# A nanobody against an NTF2-family protein, one side chain at a time

A phenylalanine is the only aromatic residue in this binding site, which is otherwise rich in glycines and aliphatic side chains. The target is a nuclear transport factor 2 family protein from Micrococcales, possibly just one domain of it, and the binder is a nanobody. Structures and binding effects here are computed, not measured, and may be mistaken.

Target: MTDTHTPRGLAETYFLCWRRRDFTDLAPHLADEVAFDGPLASVRGREDCLEGLVGLARATTHLEVERRLVDENDVMTWFSLGVGGSEPTPVVNWCHVEDGRIRAIRVAFDPRGILAAG

Starting nanobody: QVQLVESGGGSVQAGGSLRLSCAASGKPLLFYEMGWFRQAPGKEREGVAALNGLFGTTYYADSVKGRFTVSLDNAKNTVYLQMNSLKPEDTALYYCAARQLGSRTHIRPSEYDYWGQGTQVTVSA

Computed backbone of the complex, before any changes:
Amino acid sequence: MTDTHTPRGLAETYFLCWRRRDFTDLAPHLADEVAFDGPLASVRGREDCLEGLVGLARATTHLEVERRLVDENDVMTWFSLGVGGSEPTPVVNWCHVEDGRIRAIRVAFDPRGILAAG
Amino acid sequence: QVQLVESGGGSVQAGGSLRLSCAASGKPLLFYEMGWFRQAPGKEREGVAALNGLFGTTYYADSVKGRFTVSLDNAKNTVYLQMNSLKPEDTALYYCAARQLGSRTHIRPSEYDYWGQGTQVTVSA
């Protein structure tokens, strides 16, 4: 049971929804103007972000959270991600929370493995 | 290298529908952004629709929103363009194109690296 009243709980909900491939529980906790940024996509707005997360979850073949660190309204999740048969790669997800909702999501990783697979 | 082959073009009366296919070989489309472009006689090539293969997010030109739908079948490594409510203005040579995934917000022909040969769509009044 995640506590969506905390930044940690919001990030935990994000990853739980990803693992379940069902983002219904996350949707009300994204800011209307949420921004997602990473090496392979930039997405703006709650609806478009949810669509993108659903797509990413469908492509995900490996998802393993290793460490999570919290500093006030910022949550950093270190995890391993594999998509479409690519070798898993370490990724850092940064969720920034404002007014009890995720306002920004940024991911950092080396995309060369995924790009070389394609 | 990815190789792209379009099919499904033809002639249809206004109000009709066609589905274009773009079969890809060499690389999985999951790792590309696919674009549909069109070029009418005497005009420049223009973006019609795009799909991010990994995230599944889509973009449509204003002139086709609500009428056209882009989709990807990963098992067949094929992207589709479903064209409904066709108008004579949609008459053009339609191209499938691909580029590496990235953080881009526009579909411009100069940003795509791999191109098919095109398939003709003709919509009569």

Numbering is sequential along each chain and follows no antibody scheme. Residues are the nanobody's unless assigned to the target. Each variant is made from, and compared with, the best design so far: the incumbent.

## CDR2 and the hydrophobic patch

The first variant is p.Leu54Met/p.Phe55Leu/p.Gly102Trp. Leu54 rests against target Leu56 and Val83, Phe55 sits among target Phe36, Leu40, Ala41, Gly52 and Leu56, and Gly102 in CDR3 grazes target Pro39 to Ala41. Predicted affinity is far lower, and no reliable complex emerges. Losing a ring from that hydrophobic patch is one plausible cause.

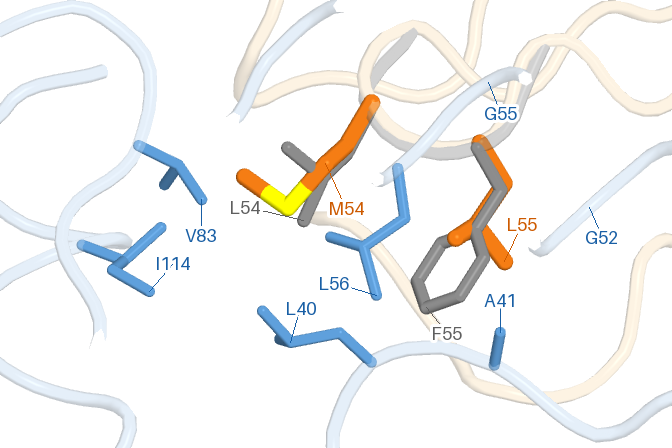
Substitutions p.Leu54Met/p.Phe55Leu on the earlier pose near target Leu40, Leu56 and Val83, with old side chains gray, new ones orange and target residues blue. These views use one predicted model apiece and draw its polar contacts as dashes; a bond that most other predictions lack is treated as absent in the text.

In p.Gly56Leu, a glycine that only brushes target Glu51 acquires a side chain. This is predicted to improve binding, and the variant becomes the incumbent. The leucine lies against target Gly55 and Arg58, while the backbones of Gly53 and Leu54 gain hydrogen bonds to that arginine. A helical glycine leaves room for a neighbor's side chain, and filling it may settle the whole loop.

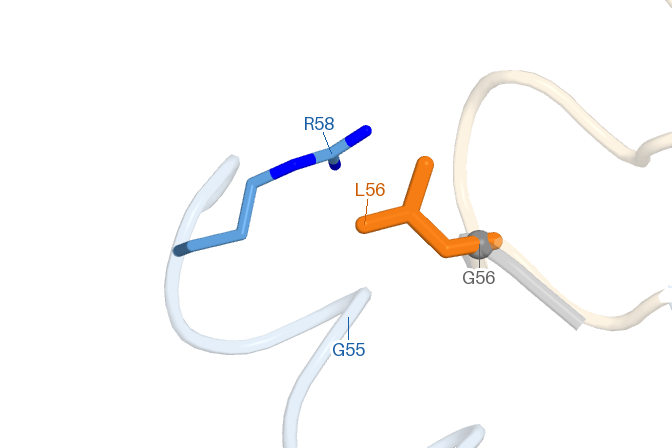
Substitution p.Gly56Leu beside target Gly55 and Arg58.

Next comes p.Tyr32Leu/p.Leu54Pro/p.Leu56Phe. Tyr32 in CDR1 touches target Gly118, while Leu54 and Leu56 both engage target Arg58. The combination is predicted to impair binding severely, leaving no dependable pose. Proline restricts the backbone and could distort CDR2, though its effect is not isolated.

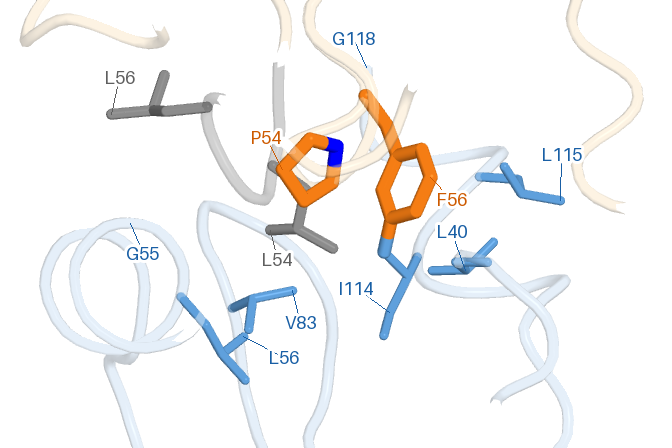
Substitutions p.Leu54Pro/p.Leu56Phe near target Gly55, Leu56 and Val83.

## CDR3 and the target's Pro39 loop

Variant p.Leu56Tyr/p.Gly102Ala/p.Ser103Ala alters the leucine on target Gly55 and Arg58, the glycine near target Pro39, and a serine touching target Ala41. Predicted affinity falls steeply, and the binder's placement becomes uncertain. A ring may fit position 56 poorly, but the alanines could also contribute.

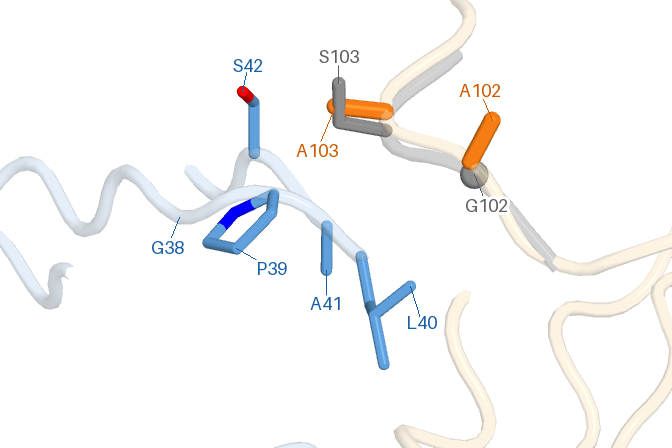
Substitutions p.Gly102Ala/p.Ser103Ala beside target Gly38 to Ser42.

With p.Gly53Arg/p.Leu101Thr/p.Ser103Phe, the changes fall on the glycine bonded to target Arg58, a leucine skimming target Leu40, Ile114 and Leu115, and the serine on target Ala41. Predicted affinity is much lower, with no trustworthy pose. The new arginine might crowd the loop or repel the target's own.

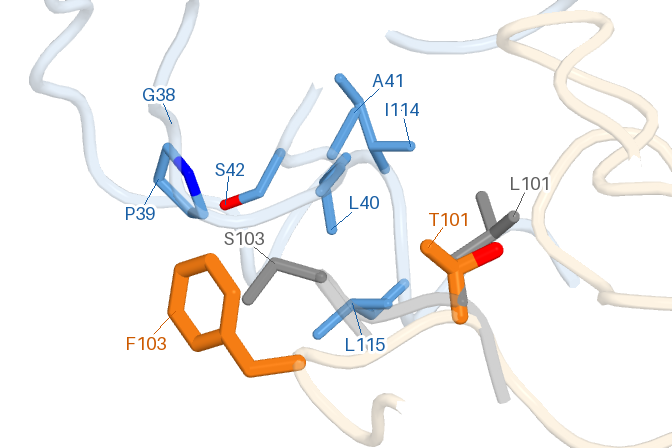
Substitutions p.Leu101Thr/p.Ser103Phe on the earlier pose, near target Pro39, Leu40, Ile114 and Leu115.

Variant p.Pro28Glu/p.Gly53Tyr/p.Ser103His revisits that glycine and serine, along with a CDR1 proline in faint contact with target Ala117. It is predicted to impair binding heavily, and the complex is again unresolved. Rings replacing small residues suggest crowding, without showing where.

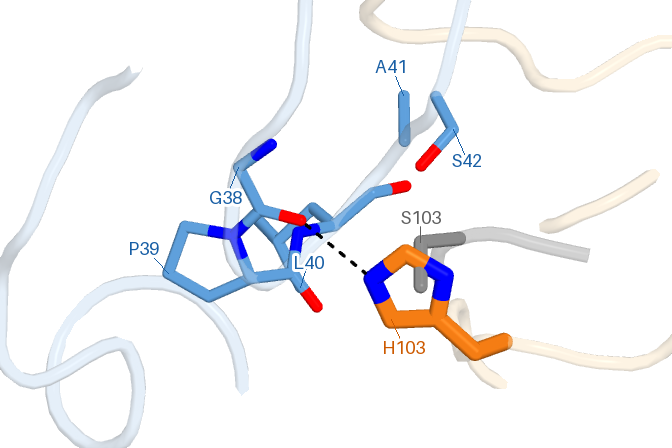
Substitution p.Ser103His beside target Gly38 to Ser42.

## CDR1 and the patch around target Phe36

In p.Pro28Asp/p.Glu33Ala/p.Phe55Tyr, the proline near target Ala117 changes together with Glu33, which has no steady partner, and the ring beside target Phe36. Predicted affinity is far higher, and all three substitutions carry forward.

Tyr55 keeps the phenylalanine's neighbors, and Asp28 forms a backbone hydrogen bond with target Gly118. Ala33 has no steady partner either. Elsewhere, framework Asn74 bonds to target Arg58, and Ser103 trades its contact with target Ala41 for backbone bonds to target Pro39 and Ser42. Lys27 and Tyr32 loosen from target Gly118. The binder seems to reseat itself, and no single substitution can take the credit.

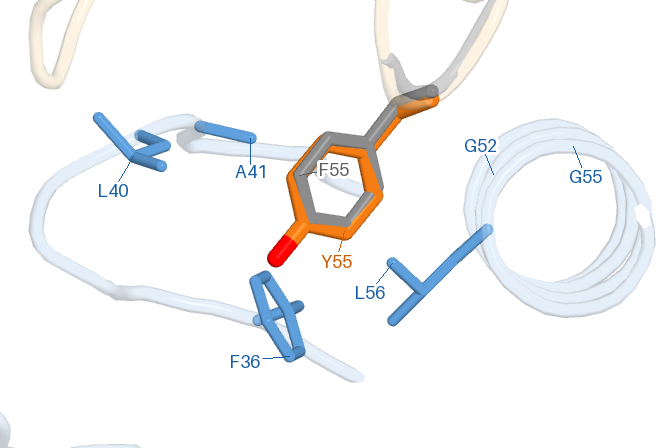
Substitution p.Phe55Tyr among target Phe36, Leu40, Ala41 and Leu56.

On its own, p.Asp28Asn removes the charge from the residue bonded to target Gly118. Predicted affinity is essentially unchanged, and the incumbent keeps Asp28. The asparagine only grazes that glycine, suggesting that neither the charge nor the bond is crucial.

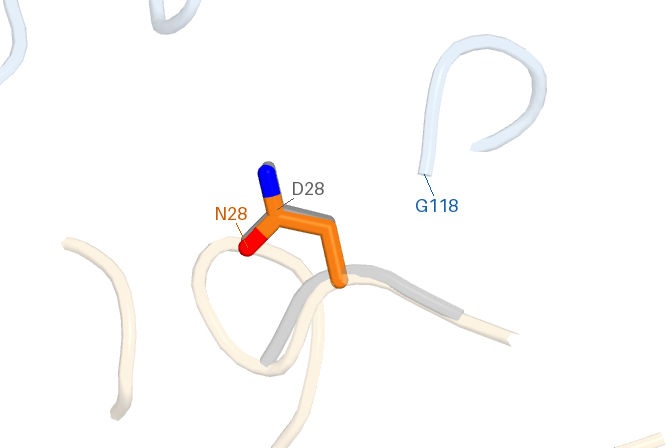
Substitution p.Asp28Asn beside target Gly118.

## CDR2 along the target helix

Variant p.Leu56Asn/p.Gln100Arg/p.Gly102Tyr changes the leucine on target Gly55 and Arg58, a CDR3 glutamine against target Leu115, and the glycine near target Pro39. It is predicted to impair binding greatly. Arg100 bonds to the backbone of target Leu115 and Tyr102 stays peripheral, but Asn56 hardly reaches the helix. Lost nonpolar packing there may outweigh the new bond.

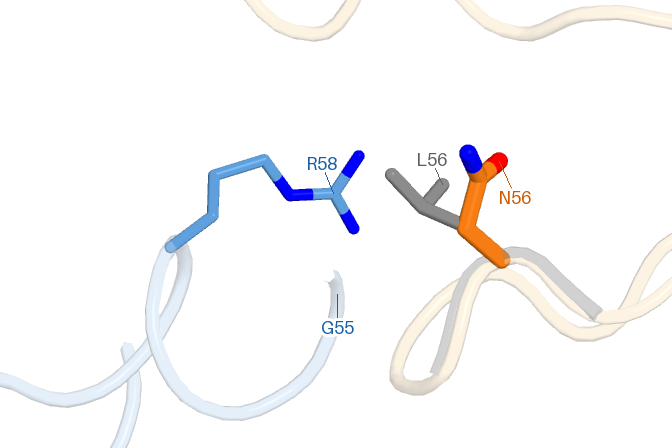
Substitution p.Leu56Asn beside target Gly55 and Arg58.

The substitutions p.Tyr55His/p.Leu56Gln/p.Ser103Leu replace the ring by target Phe36, the leucine on the helix, and the serine bonded to target Pro39 and Ser42. Far lower predicted affinity follows, without a credible pose. Making both CDR2 side chains more polar probably suits this oily surface badly.

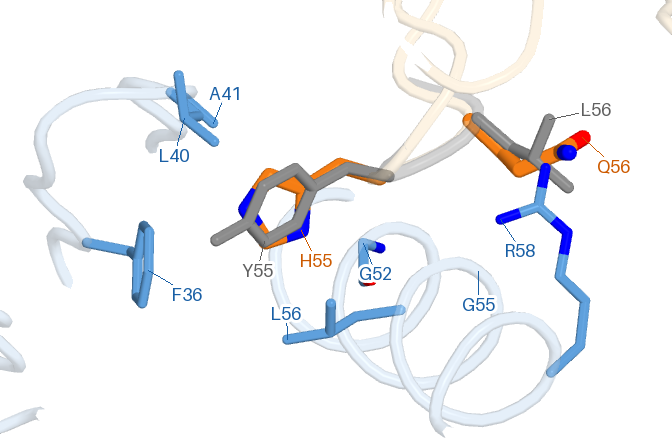
Substitutions p.Tyr55His/p.Leu56Gln on the earlier pose, near target Phe36, Gly55 and Arg58.

In p.Lys27Thr/p.Leu54Asp/p.Gln100Phe, Lys27 starts out brushing target Gly118, Leu54 against target Leu56 and Val83, and Gln100 against target Leu115. Predicted affinity drops sharply, and no convincing complex forms. A carboxylate among nonpolar residues is the likeliest suspect, since burying it means stripping away its water.

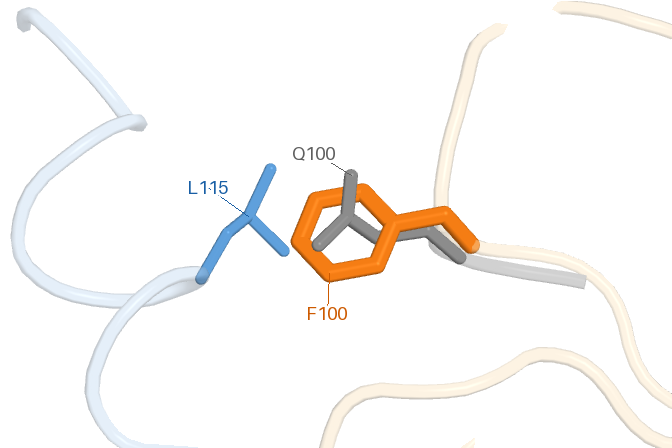
Substitution p.Gln100Phe on the earlier pose, beside target Leu115.

The single substitution p.Tyr55Asp exchanges the ring nestled among target Phe36, Leu40 and Leu56 for a short acid. That alone is predicted to impair binding drastically, and no reliable pose remains. Aspartate presumably leaves the patch unfilled while putting a charge where nothing can balance it.

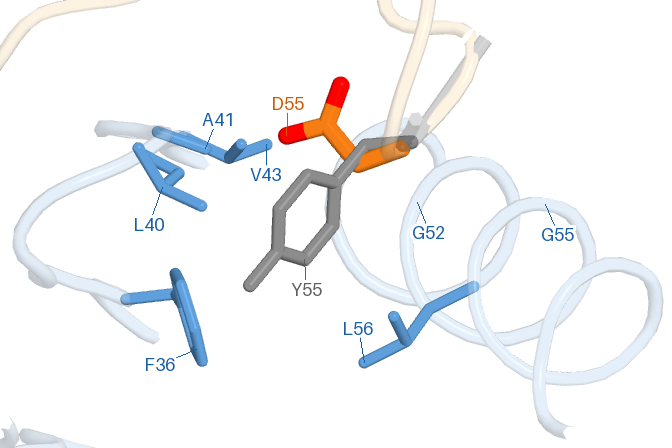
Substitution p.Tyr55Asp on the earlier pose, among target Phe36, Leu40, Ala41 and Leu56.

Variant p.Thr57Ile/p.Gly102Asn/p.Thr105Leu alters a threonine touching target Val43, the glycine near target Pro39, and a CDR3 threonine with no lasting contact. Predicted affinity is higher, making this the new incumbent. Ile57 keeps target Val43 and also reaches target Gly52, and Lys27 returns to target Gly118. Asn102 and Leu105 add no contacts. Isoleucine's larger nonpolar surface is an appealing explanation, though it is not tested alone.

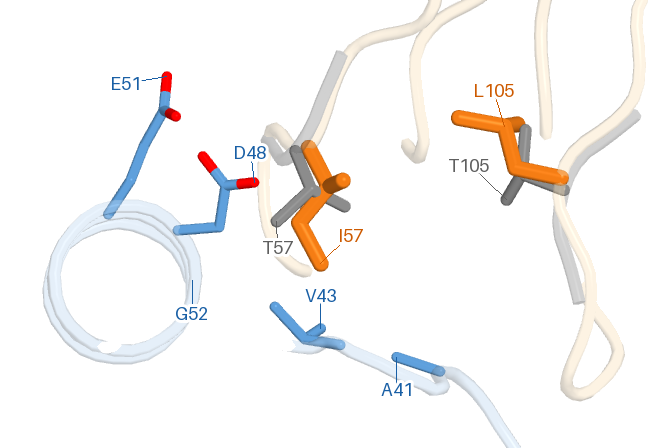
Substitutions p.Thr57Ile/p.Thr105Leu, with target Ala41, Val43, Glu51 and Gly52.

## The loops around target Arg58

With p.Asp28Arg/p.Tyr55Phe/p.Asn102Glu, the changes reach the aspartate bonded to target Gly118, the ring by target Phe36, and the asparagine skimming target Pro39. Predicted affinity is lower. Arg28 bonds to the backbone of target Gly84, Phe55 keeps the tyrosine's neighbors, and Glu102 stays marginal. However, Leu30 leaves target Ala59, and Gly53 and Leu54 lose their bonds to target Arg58, which may account for the decline.

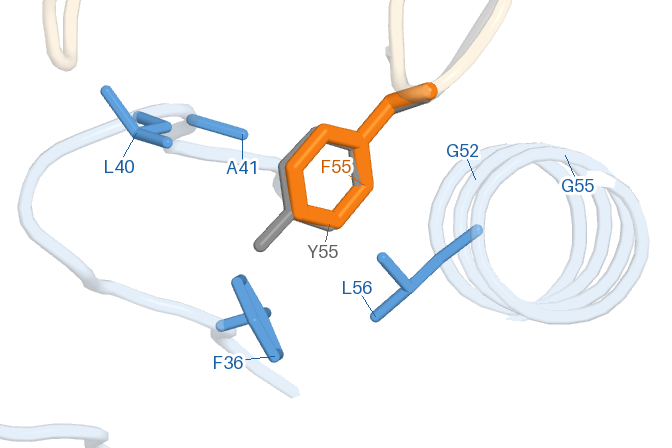
Substitution p.Tyr55Phe among target Phe36, Leu40, Ala41 and Leu56.

Taken alone, p.Gly53Leu adds a side chain to the glycine whose backbone bonds to target Arg58. It is predicted to impair binding substantially. Leu53 finds no steady partner, Leu54 slips off target Val83, and CDR1 rearranges around target Gly118. Glycine can adopt backbone angles that are awkward for other residues, so the loop may need it for shape. That would also fit the arginine and tyrosine variants here.

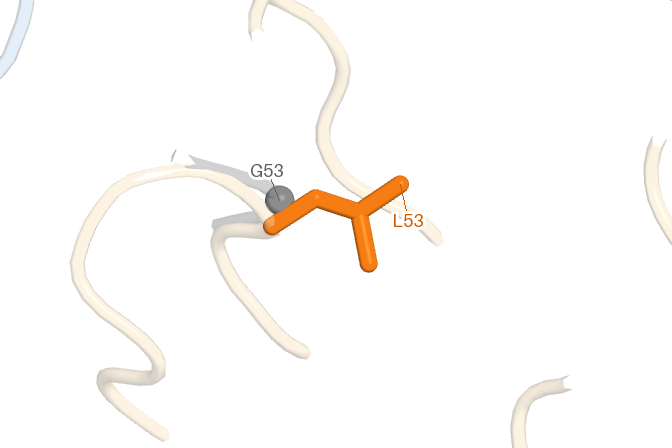
Substitution p.Gly53Leu, with no target residue close enough to be drawn.

Variant p.Leu30Ala/p.Tyr55Thr/p.Asn102Asp shrinks the leucine on target Ala59 and the ring by target Phe36, and adds a charge near target Pro39. Predicted affinity ends up far lower. Ala30 loses touch, Asp102 remains peripheral, and Thr55 retains only target Gly52. Gly53 also lets go of target Arg58. Threonine is probably too small to cover the patch.

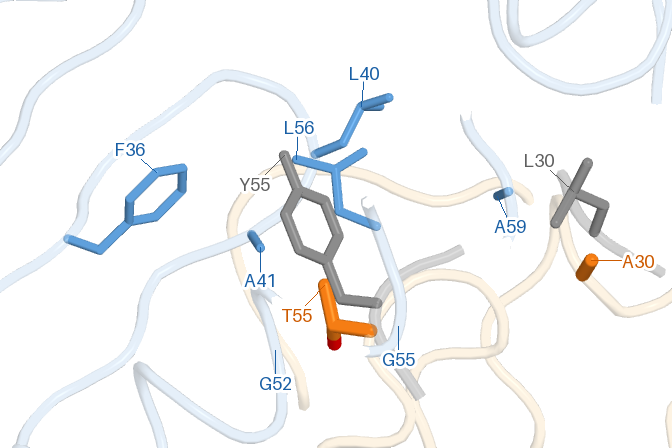
Substitutions p.Leu30Ala/p.Tyr55Thr near target Phe36, Gly52 and Ala59.

In p.Phe31Trp/p.Leu56Tyr/p.Ser103Ala, the outgoing residues are a CDR1 ring against target Val83, Ile114, Ala117 and Gly118, the leucine on the helix, and the serine bonded to target Pro39 and Ser42. The set is predicted to impair binding strongly. Trp31 keeps most of its neighbors and Ala103 preserves the backbone bonds. Tyr56, though, merely brushes target Gly55, and the CDR2 bonds to target Arg58 vanish, again suggesting that a ring fits poorly at 56.

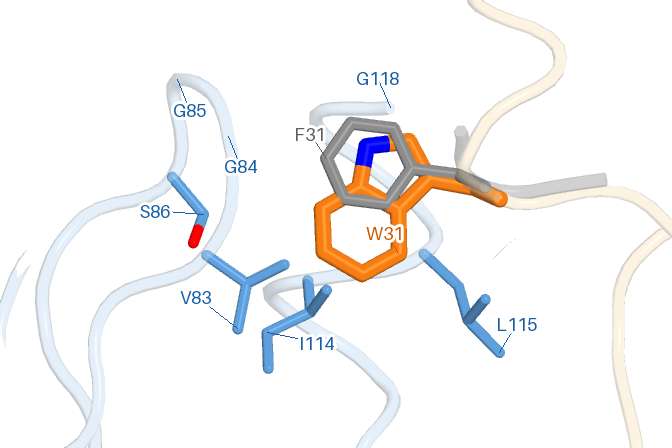
Substitution p.Phe31Trp near target Val83, Ile114 and Gly118.

Variant p.Gly26Leu/p.Leu30Arg/p.Ser103Arg changes a glycine grazing target Gly118, the leucine on target Ala59, and the same serine. Predicted affinity is much lower. Arg103 keeps the backbone bonds and adds a salt bridge to target Asp37, but Leu26 makes no steady contact and Arg30 only skims the surface. Asp28 loses its bond to target Gly118, as do Gly53 and Leu54 to target Arg58. The salt bridge apparently cannot offset those losses.

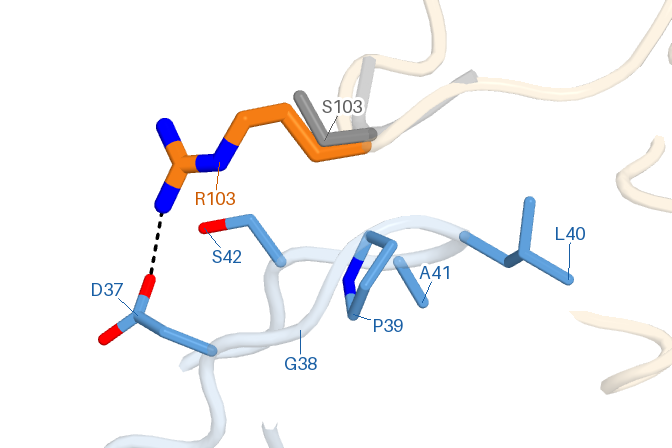
Substitution p.Ser103Arg beside target Asp37 to Ser42.

## The whole interface

The best design overall carries p.Pro28Asp/p.Glu33Ala/p.Phe55Tyr/p.Gly56Leu/p.Thr57Ile/p.Gly102Asn/p.Thr105Leu. Its predicted affinity is far higher than the starting nanobody's, and its interface is modelled with confidence.

Final nanobody: QVQLVESGGGSVQAGGSLRLSCAASGKDLLFYAMGWFRQAPGKEREGVAALNGLYLITYYADSVKGRFTVSLDNAKNTVYLQMNSLKPEDTALYYCAARQLNSRLHIRPSEYDYWGQGTQVTVSA

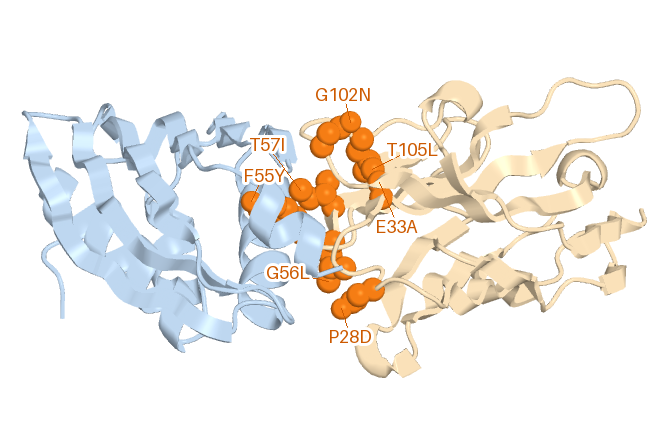
The whole final complex, with the target pale blue, the binder pale orange and side chains that differ from the start as orange spheres.

The predictions favor an interface centered on CDR2: glycine at 53, leucine at 54, tyrosine or phenylalanine at 55 beside target Phe36, and leucine at 56 over target Gly55. Isoleucine appears to suit position 57. This arrangement lets the loop's backbone bond to target Arg58, alongside Asn74, while Asn52 bonds to the backbone of target Leu40.

Around that core, the favored design keeps nonpolar Leu30 and Phe31 against target Ala59 and Ile114, Gln100 against target Leu115, and the backbone of Ser103 paired with target Pro39 and Ser42. Position 28 accepts aspartate or asparagine.

The clearest things to avoid are aspartate at 55 and leucine at 53, each predicted to be very damaging alone. Combined variants also argue, less directly, against other side chains at 53, small residues at 55, polar or aromatic ones at 56, and new peripheral bonds that come at the expense of CDR2's hold on target Arg58.